# Fitting an antibody to an acidic loop of a DUF2513 protein

An aspartate lies at the heart of this site, the first in an aspartate-rich loop flanked by helices. The target is a DUF2513 domain-containing protein from Gammaproteobacteria, possibly a single domain of it, and the binder is an antibody Fv.

Target: MRIDYEFIEQILEVFLNSDSPIVNWQNFDDLDSDKFVFHMEIMADKNLVVGINITGDLCLRNFSKGYPDGYNIILVDWRLTADGHDFAAALTKPDILLTIKDKFRKEGLSAVIDVSKKIASKQVLKLLDE

Starting design: VH: QVQLVESGPGRVKPSQTLSLTCTVSGDSSSSSQYRWNWIRQPAGKELEWIGRILNETRQRYNPSLKSRVTISVDRSKNEFSLTLNSVTAADTAVYFCGRFDPSTREDYWGQGTLVTVSS VL: AIQMTQSPSTLSASVGDRVTITCRASQDVFFKLAWYQQKPGKAPKLLIYDASILQSGVPTRFSGSGSGTEFTLTISSLQPDDFASYYCQQFNNGRTFGRGTKVEIK

Structure prediction before any mutation:
């Protein structure tokens, strides 16, 4: 499965538009479960999202002997990290998302984070010129 | 208690735009978790999900209708709307609005409104 | 798009019968399946959510099972109020209804 940056943007929008500082499985009930788990785990690998628990683990996978289906449906609370919020603020801008989809679709998540933040930073600097 | 009511014209001419509004009464409807759905059913046929909106900004549409459909919500008015462009006779159906809360599993549907597409 | 194949399309049964309706998804939908009941001229009513969770106010003779691609709705002892059409709906990627099963009096 390849990283789908439009799908990452959808996940980030759920966090940004939540009335709560925490988000759980219920907030993503209508997203594809395989895509959701894949993208949450890849974002966690970059410290963009963490579980609200002692280890910071997302607890997305059920490895208990009583649950052979592979995904955890128990309510587990998540939040964006500060880095996650910075990336979300950039990628959820339509022009930045379009640029990523058009020119950086095959790039790794580190490169996409950096490019998105750089474009957003240039836009902020233009506001300071006034 | 909670009631959803569809409103709009019962007849639309081919190639025109179908516009419907759903009004919610009987509670305060400000939750960010509500899925605001439109569903239709042609006479004697199966249900077809048209799409849903969440938080005024997160639309999702049936791929077969996506090019013609717009759904919007005004949470301050407890209203949400459906616009379907370039209608044909195949769009003749009963149209239902729905509000679903995934956290409580509360599921409310309107009574449905028949829309006929004819000359 | 995820296709839902529902069987049988029509089922004739008597009061007291055990009724079983199946639904197959064209790809894995995990537990993200709902069952609806619809009577003529009425809106659908949600019976079961997340494949097996019974909605409040729904009689315990209704049950759902399955995960992944194959799901079953069971009515353990059919009652007069249960003659209706039944629809499955996946919600893992968009929402797709099955074509329905009409349960008729024998």
């Amino acid at each position: 499965m390849r990283i789908d940056y439009e799908f990452i943007e959808q996940i980030l929008e759920v966090f940004l538009n939540s009335d709560s500082p925490i988000v759980n499985w219920q907030n993503f009930d209508d997203l594809d479960s395989d895509k959701f788990v894949f993208h949450m785990e890849i974002m966690a690998d970059k410290n963009l999202v963490v579980g609200i628990n002692i280890t910071g683990d997302l607890c997305l996978r059920n490895f208990s002997k009583g649950y052979p289906d592979g995904y955890n449906i128990i309510l587990v609370d998540w939040r964006l990290t500060a880095d996650g919020h910075d990336f979300a603020a950039a990628l959820t801008k339509p022009d930045i998302l379009l640029t990523i989809k058009d020119k950086f679709r095959k790039e790794g998540l580190s490169a996409v984070i950096d490019v998105s933040k750089k474009i957003a930073s240039k836009q902020v600097l233009k506001l300071l010129d006034e | 208690q909670v009631q959803l009511v569809e409103s709009g014209p019962g007849r639309v001419k081919p190639s025109q735009t179908l516009s419907l509004t759903c009004t919610v009464s009987g509670d305060s409807s400000s939750s960010s978790q509500y899925r605001w759905n439109w569903i239709r059913q042609p006479a004697g046929k199966e249900l077809e999900w048209i799409g849903r909106i969440l938080n005024e900004t997160r639309q999702r549409y049936n791929p077969s209708l996506k090019s013609r459909v717009t759904i919007s919500v005004d949470r301050s008015k407890n209203e949400f709307s459906l616009t379907l462009n370039s209608v044909t006779a195949a769009d003749t159906a009963v149209y239902f609005c729905g509000r679903f809360d995934p956290s409580t599993r509360e599921d409310y549907w309107g009574q449905g409104t028949l829309v006929t597409v004819s000359s | 798009a995820i296709q839902m194949t529902q069987s049988p399309s029509t089922l004739s049964a008597s009061v007291g019968d055990r009724v079983t309706i199946t639904c197959r998804a064209s790809q894995d939908v995990f537990f993200k399946l709902a069952w609806y009941q619809q009577k003529p001229g009425k809106a659908p009513k949600l019976l079961i959510y997340d494949a097996s969770i019974l909605q409040s106010g729904v009689p315990t003779r209704f049950s759902g099972s399955g995960s992944g691609t194959e799901f079953t709705l069971t009515i353990s002892s059919l009652q007069p109020d249960d003659f209706a059409s039944y629809y499955c709906q996946q919600f893992n990627n968009g929402r797709t209804f099955g074509r329905g099963t009409k349960v008729e009096i024998k």

H: and L: mark the binder's heavy and light chains, and unprefixed residues are the target's. Numbering runs sequentially along each chain. All structures and binding outcomes here are computed, and none has been checked by experiment. Each step modifies the current lead, initially the starting design.

## Step 1

Problem: In CDR-L3, L:Asn92 packs against Asp32 and hydrogen-bonds to Asp32 and Ser33 through backbone and side-chain groups. What does L:p.Asn92Tyr do?

Solution: Predicted binding is weaker, and no reliable pose emerges. A bulky ring probably cannot reproduce asparagine's short-range hydrogen bonds.

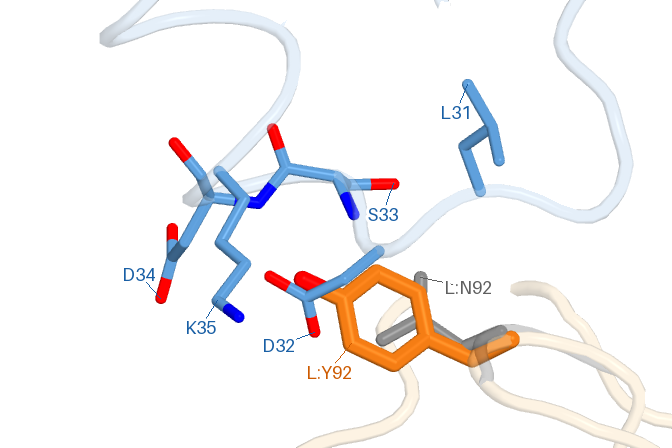
L:p.Asn92Tyr is overlaid on the earlier pose near Asp32 and Ser33, with the old side chain gray, the new one orange and target residues blue. Each close-up shows one of several predicted models, with close polar atoms joined by dashes; the description keeps to bonds found in a majority of the models.

## Step 2

Problem: H:Ser32 in CDR-H1 only grazes Asn17 and Asp19. How does H:p.Ser32Asn fare?

Solution: Predicted binding is about the same, so the lead stands. The asparagine rests against Asn17 while L:Phe31 loses its packing on Trp25, changes that may offset each other.

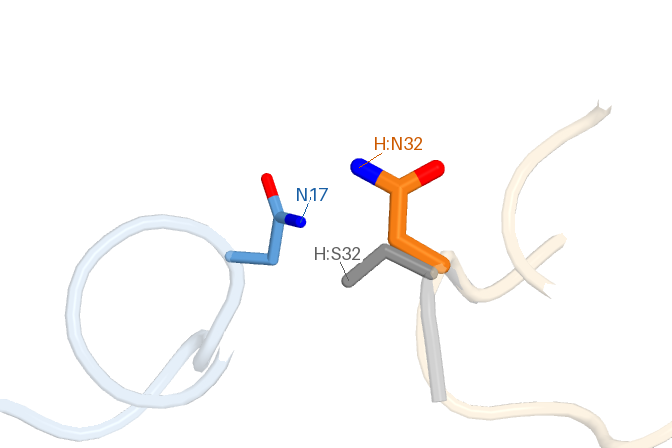
H:p.Ser32Asn appears beside Asn17, with the old binder overlaid on the new pose.

## Step 3

Problem: H:Asn55 in CDR-H2 lies against Asn17. What follows from H:p.Asn55Asp?

Solution: The replacement is predicted to impair binding, and its placement is uncertain. Aspartate keeps the shape but trades a hydrogen-bond donor for a negative charge, plausibly unwelcome on this acidic surface.

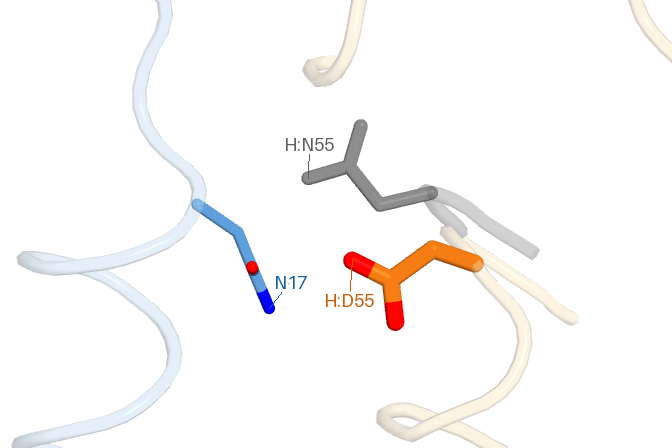
H:p.Asn55Asp is superimposed on the earlier pose beside Asn17.

## Step 4

Problem: H:Ser32 brushes Asn17 and Asp19, and H:Ser103 in CDR-H3 brushes Gln26. What happens with H:p.Ser32Ile and H:p.Ser103Tyr together?

Solution: The pair gives weaker predicted binding, with no dependable pose. Either larger side chain might crowd its polar surroundings, but their effects cannot be separated.

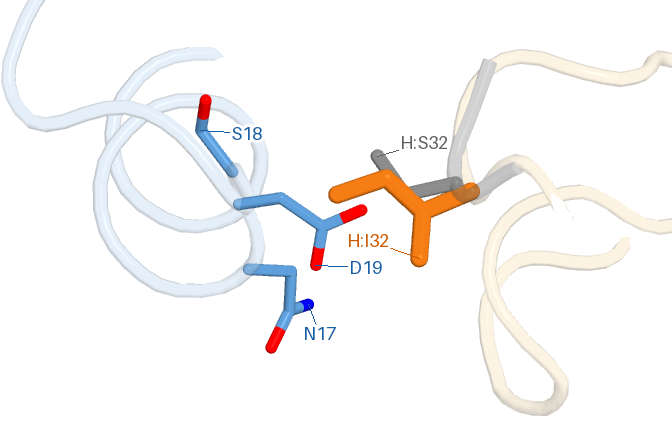
H:p.Ser32Ile is shown on the earlier pose with Asn17, Ser18 and Asp19.

## Step 5

Problem: The ring of L:Phe91 in CDR-L3 packs against Asp29. How does L:p.Phe91Met compare?

Solution: Predicted binding is weaker, and the model cannot settle on a pose. Methionine is also hydrophobic, so the ring's flat, rigid shape may be what matters here.

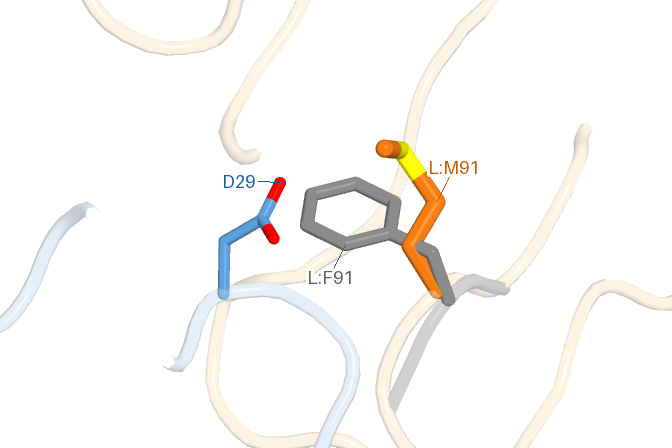
L:p.Phe91Met is overlaid on the earlier pose next to Asp29.

## Step 6

Problem: L:Arg95 in CDR-L3 makes only faint contact with Asp29 and Asp30. What is the effect of L:p.Arg95Phe?

Solution: It is predicted to impair binding, leaving the pose in doubt. Charges attract at a distance, so the arginine may support both aspartates in a way phenylalanine cannot.

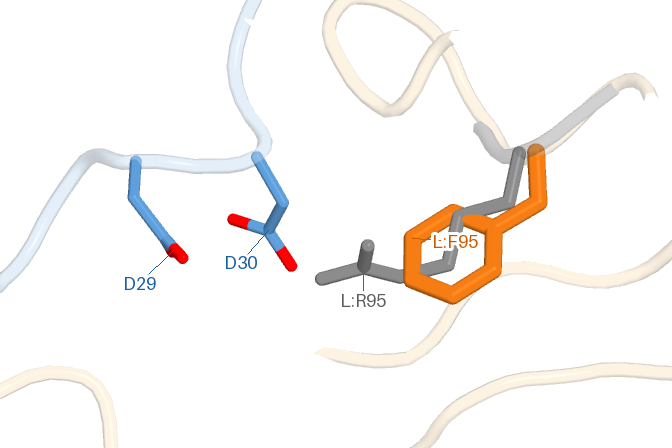
L:p.Arg95Phe is placed on the earlier pose beside Asp29 and Asp30.

## Step 7

Problem: H:Glu56 in CDR-H2 has no consistent contact with the target. Does H:p.Glu56Ser matter?

Solution: Predicted binding is stronger, and this variant becomes the current lead. The serine forms no lasting contact either, though L:Phe31 now packs against Asp69. Local contacts do not explain the gain; shedding a negative charge may ease repulsion from the target.

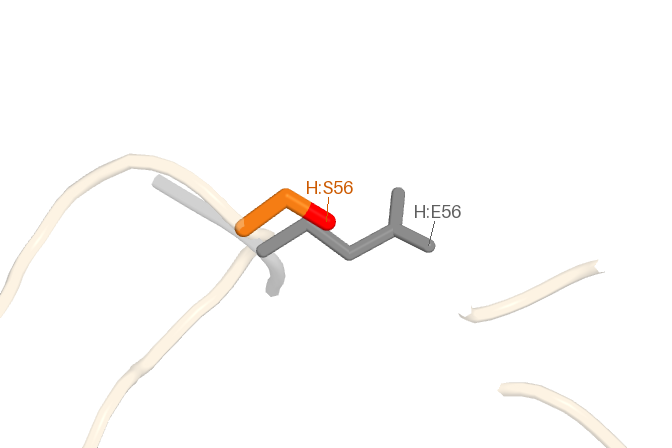
H:p.Glu56Ser is shown with no target residue near enough to draw.

## Step 8

Problem: H:Arg58 in CDR-H2 forms a salt bridge with Glu9 and lies against Gln10 and Glu13. What comes of the charge reversal H:p.Arg58Glu?

Solution: Predicted binding is essentially unchanged, and the lead keeps arginine. The glutamate retains only the Glu13 packing, and L:Phe31 leaves Asp69. Meanwhile, H:Pro102 gains a backbone hydrogen bond to Gln26 and L:Lys32 packs on Trp25. These may compensate, or the salt bridge may contribute little.

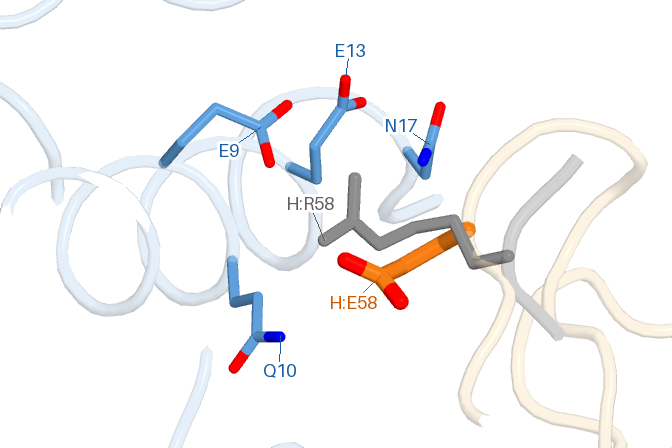
H:p.Arg58Glu is shown with Glu9, Gln10, Glu13 and Asn17.

## Step 9

Problem: In the current lead, L:Asn92 hydrogen-bonds to Asp32, including backbone to backbone, and to the backbone of Ser33. How does L:p.Asn92Lys fare?

Solution: Predicted binding is much weaker, with no trustworthy pose. Although lysine complements the loop's charge, it fares poorly, as tyrosine does. The position seems to need a compact amide's hydrogen-bonding geometry.

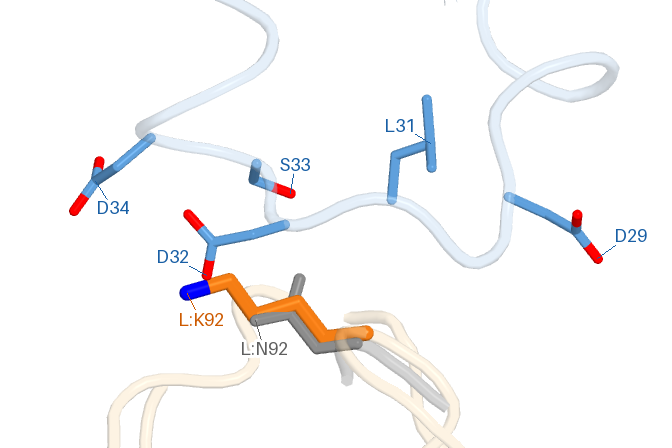
L:p.Asn92Lys is overlaid on the earlier pose near Asp29, Asp32, Ser33 and Asp34.

## Step 10

Problem: H:Gln33 in CDR-H1 lightly touches Val14, Asn17, Ser18 and Asn27, while H:Asp101 in CDR-H3 has no stable target contact. What do H:p.Gln33Glu and H:p.Asp101His do together?

Solution: They are predicted to improve binding greatly, and both enter the lead. H:Glu33 pairs backbones with Asn17, packs against Ser18 and Asp19, and hydrogen-bonds to Asn27 and the Asp19 backbone. H:His101 just reaches Asp19.

Elsewhere, H:Asn55 gains a hydrogen bond to Asn17, H:Ser103 one to Asn27, and H:Arg60 a salt bridge with Asp30. H:Pro102 and L:Tyr49 lose their hold on Asp29, and L:Phe31 leaves Asp69. The new network plausibly outweighs these losses and the like charges of H:Glu33 and Asp19, but neither replacement can be credited alone.

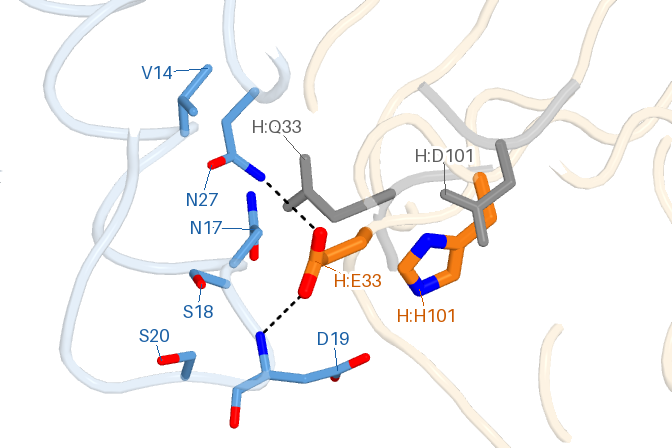
H:p.Gln33Glu and H:p.Asp101His are shown with Val14, Asn17, Ser18, Asp19, Ser20 and Asn27.

## Step 11

Problem: H:Ser32 now packs against Asn17 and hydrogen-bonds to its backbone. What does H:p.Ser32Asn do in this setting?

Solution: Stronger predicted binding makes this the current lead. The asparagine keeps the Asn17 packing and exchanges the old hydrogen bond for one from its own backbone to Asp19. In CDR-H2, H:Leu54 gains packing on Glu13 and Val14, and H:Thr57 hydrogen-bonds to Glu13. The same replacement is neutral in step 2, so its value apparently depends on the intervening changes.

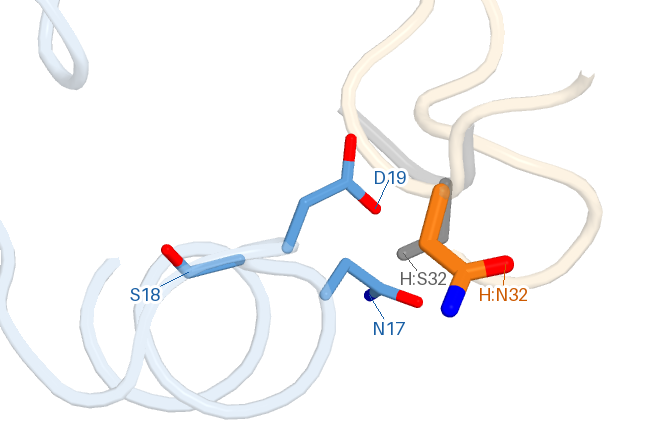
H:p.Ser32Asn is shown beside Asn17, Ser18 and Asp19.

## Step 12

Problem: H:Asn55 packs against Asn17 and hydrogen-bonds to it, while L:Asp50 in CDR-L2 skims Gln26. What results from H:p.Asn55Thr with L:p.Asp50Met?

Solution: Together they are predicted to impair binding severely. The threonine scarcely reaches Asn17, and the methionine only brushes Trp25 and Gln26. The H:Asn32 bond to Asp19 disappears, as does H:Leu54 packing on Glu13 and Val14. Losing the amide is a plausible cause, given step 3, but the methionine may contribute.

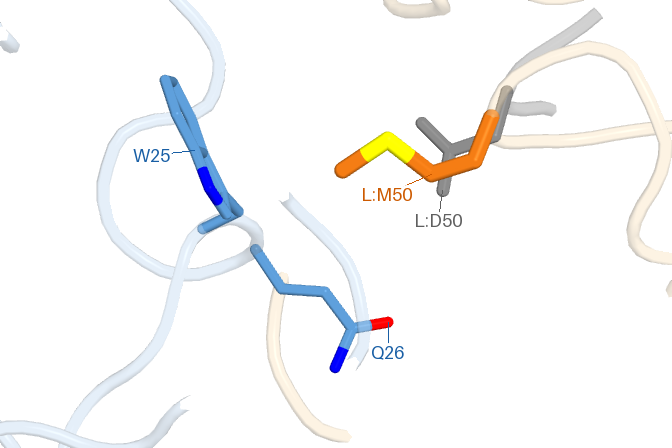
L:p.Asp50Met is shown next to Trp25 and Gln26.

## Step 13

Problem: H:Pro102 in CDR-H3 makes glancing contact with Gln26, Asn27 and Asp29. How does H:p.Pro102Leu compare?

Solution: Predicted binding is far weaker. Leucine packs against Asn27 and Asp29, and hydrogen bonds appear from H:Glu33 to Ser18, H:His101 to Asp19 and L:Asp50 to Gln26. However, the same H:Asn32 and H:Leu54 contacts vanish as in step 12. Proline's rigidity may help position the heavy chain.

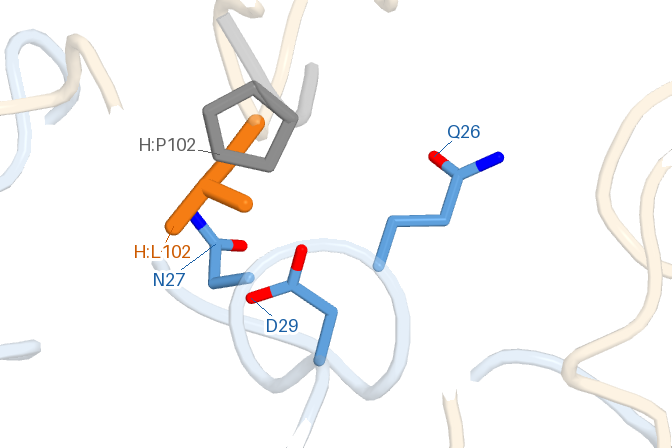
H:p.Pro102Leu is shown with Gln26, Asn27 and Asp29.

## Step 14

Problem: L:Asp28 in CDR-L1 sits just within reach of Lys65. What is the effect of L:p.Asp28Tyr?

Solution: This replacement is predicted to impair binding sharply. The tyrosine packs against Tyr67 and H:His101 hydrogen-bonds to Asp19, but those H:Asn32 and H:Leu54 contacts are again lost. The ring may shift the whole Fv, and any attraction to Lys65 is forfeited.

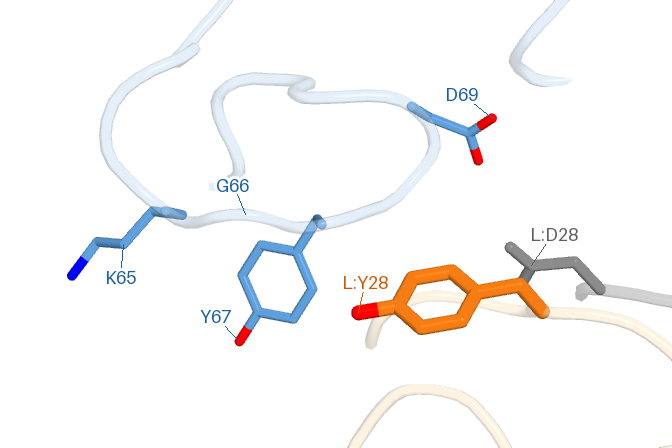
L:p.Asp28Tyr is shown with Lys65, Gly66, Tyr67 and Asp69.

## What the target wants

The best design is the lead from step 11, carrying H:p.Ser32Asn, H:p.Gln33Glu, H:p.Glu56Ser and H:p.Asp101His. Its interface is modelled with confidence, and its predicted binding is far stronger than the starting design's.

Final design: VH: QVQLVESGPGRVKPSQTLSLTCTVSGDSSSSNEYRWNWIRQPAGKELEWIGRILNSTRQRYNPSLKSRVTISVDRSKNEFSLTLNSVTAADTAVYFCGRFHPSTREDYWGQGTLVTVSS VL: AIQMTQSPSTLSASVGDRVTITCRASQDVFFKLAWYQQKPGKAPKLLIYDASILQSGVPTRFSGSGSGTEFTLTISSLQPDDFASYYCQQFNNGRTFGRGTKVEIK

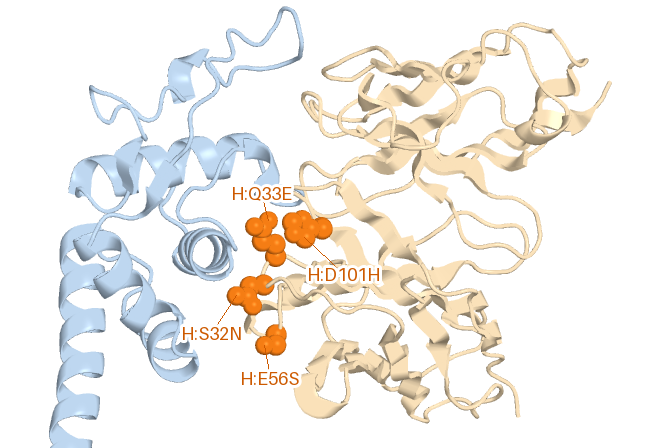
The final complex shows the target in pale blue, the binder in pale orange and the side chains that differ from the start as orange spheres.

At the acidic loop, the predictions favor positive charge and close-fitting hydrogen bonds. H:Arg35 and L:Arg95 pair with Asp29, which also meets the ring of L:Phe91, while H:Arg52 and H:Arg60 pair with Asp30. The compact amide of L:Asn92 suits Asp32 and Ser33, and L:Lys32 also bonds to this loop. Alongside, L:Phe30 and L:Phe31 supply aromatic packing against Tyr71, with the latter also reaching Trp25.

Around Asn17 and Asp19, they favor polar partners: H:Asn32, H:Asn55 and H:Glu33, the last tested only together with H:His101. Hydrophobic H:Leu54 covers Glu13 and Val14, and neutral serine is preferred to glutamate at H:56.

The predictions argue against long or bulky side chains at L:92, aspartate at H:55, and giving up L:Phe91, L:Arg95, H:Pro102 or L:Asp28 for the replacements tried. Neither complementary charge nor extra local packing is enough alone: the favored design holds the acidic loop and the Asn17 patch at once.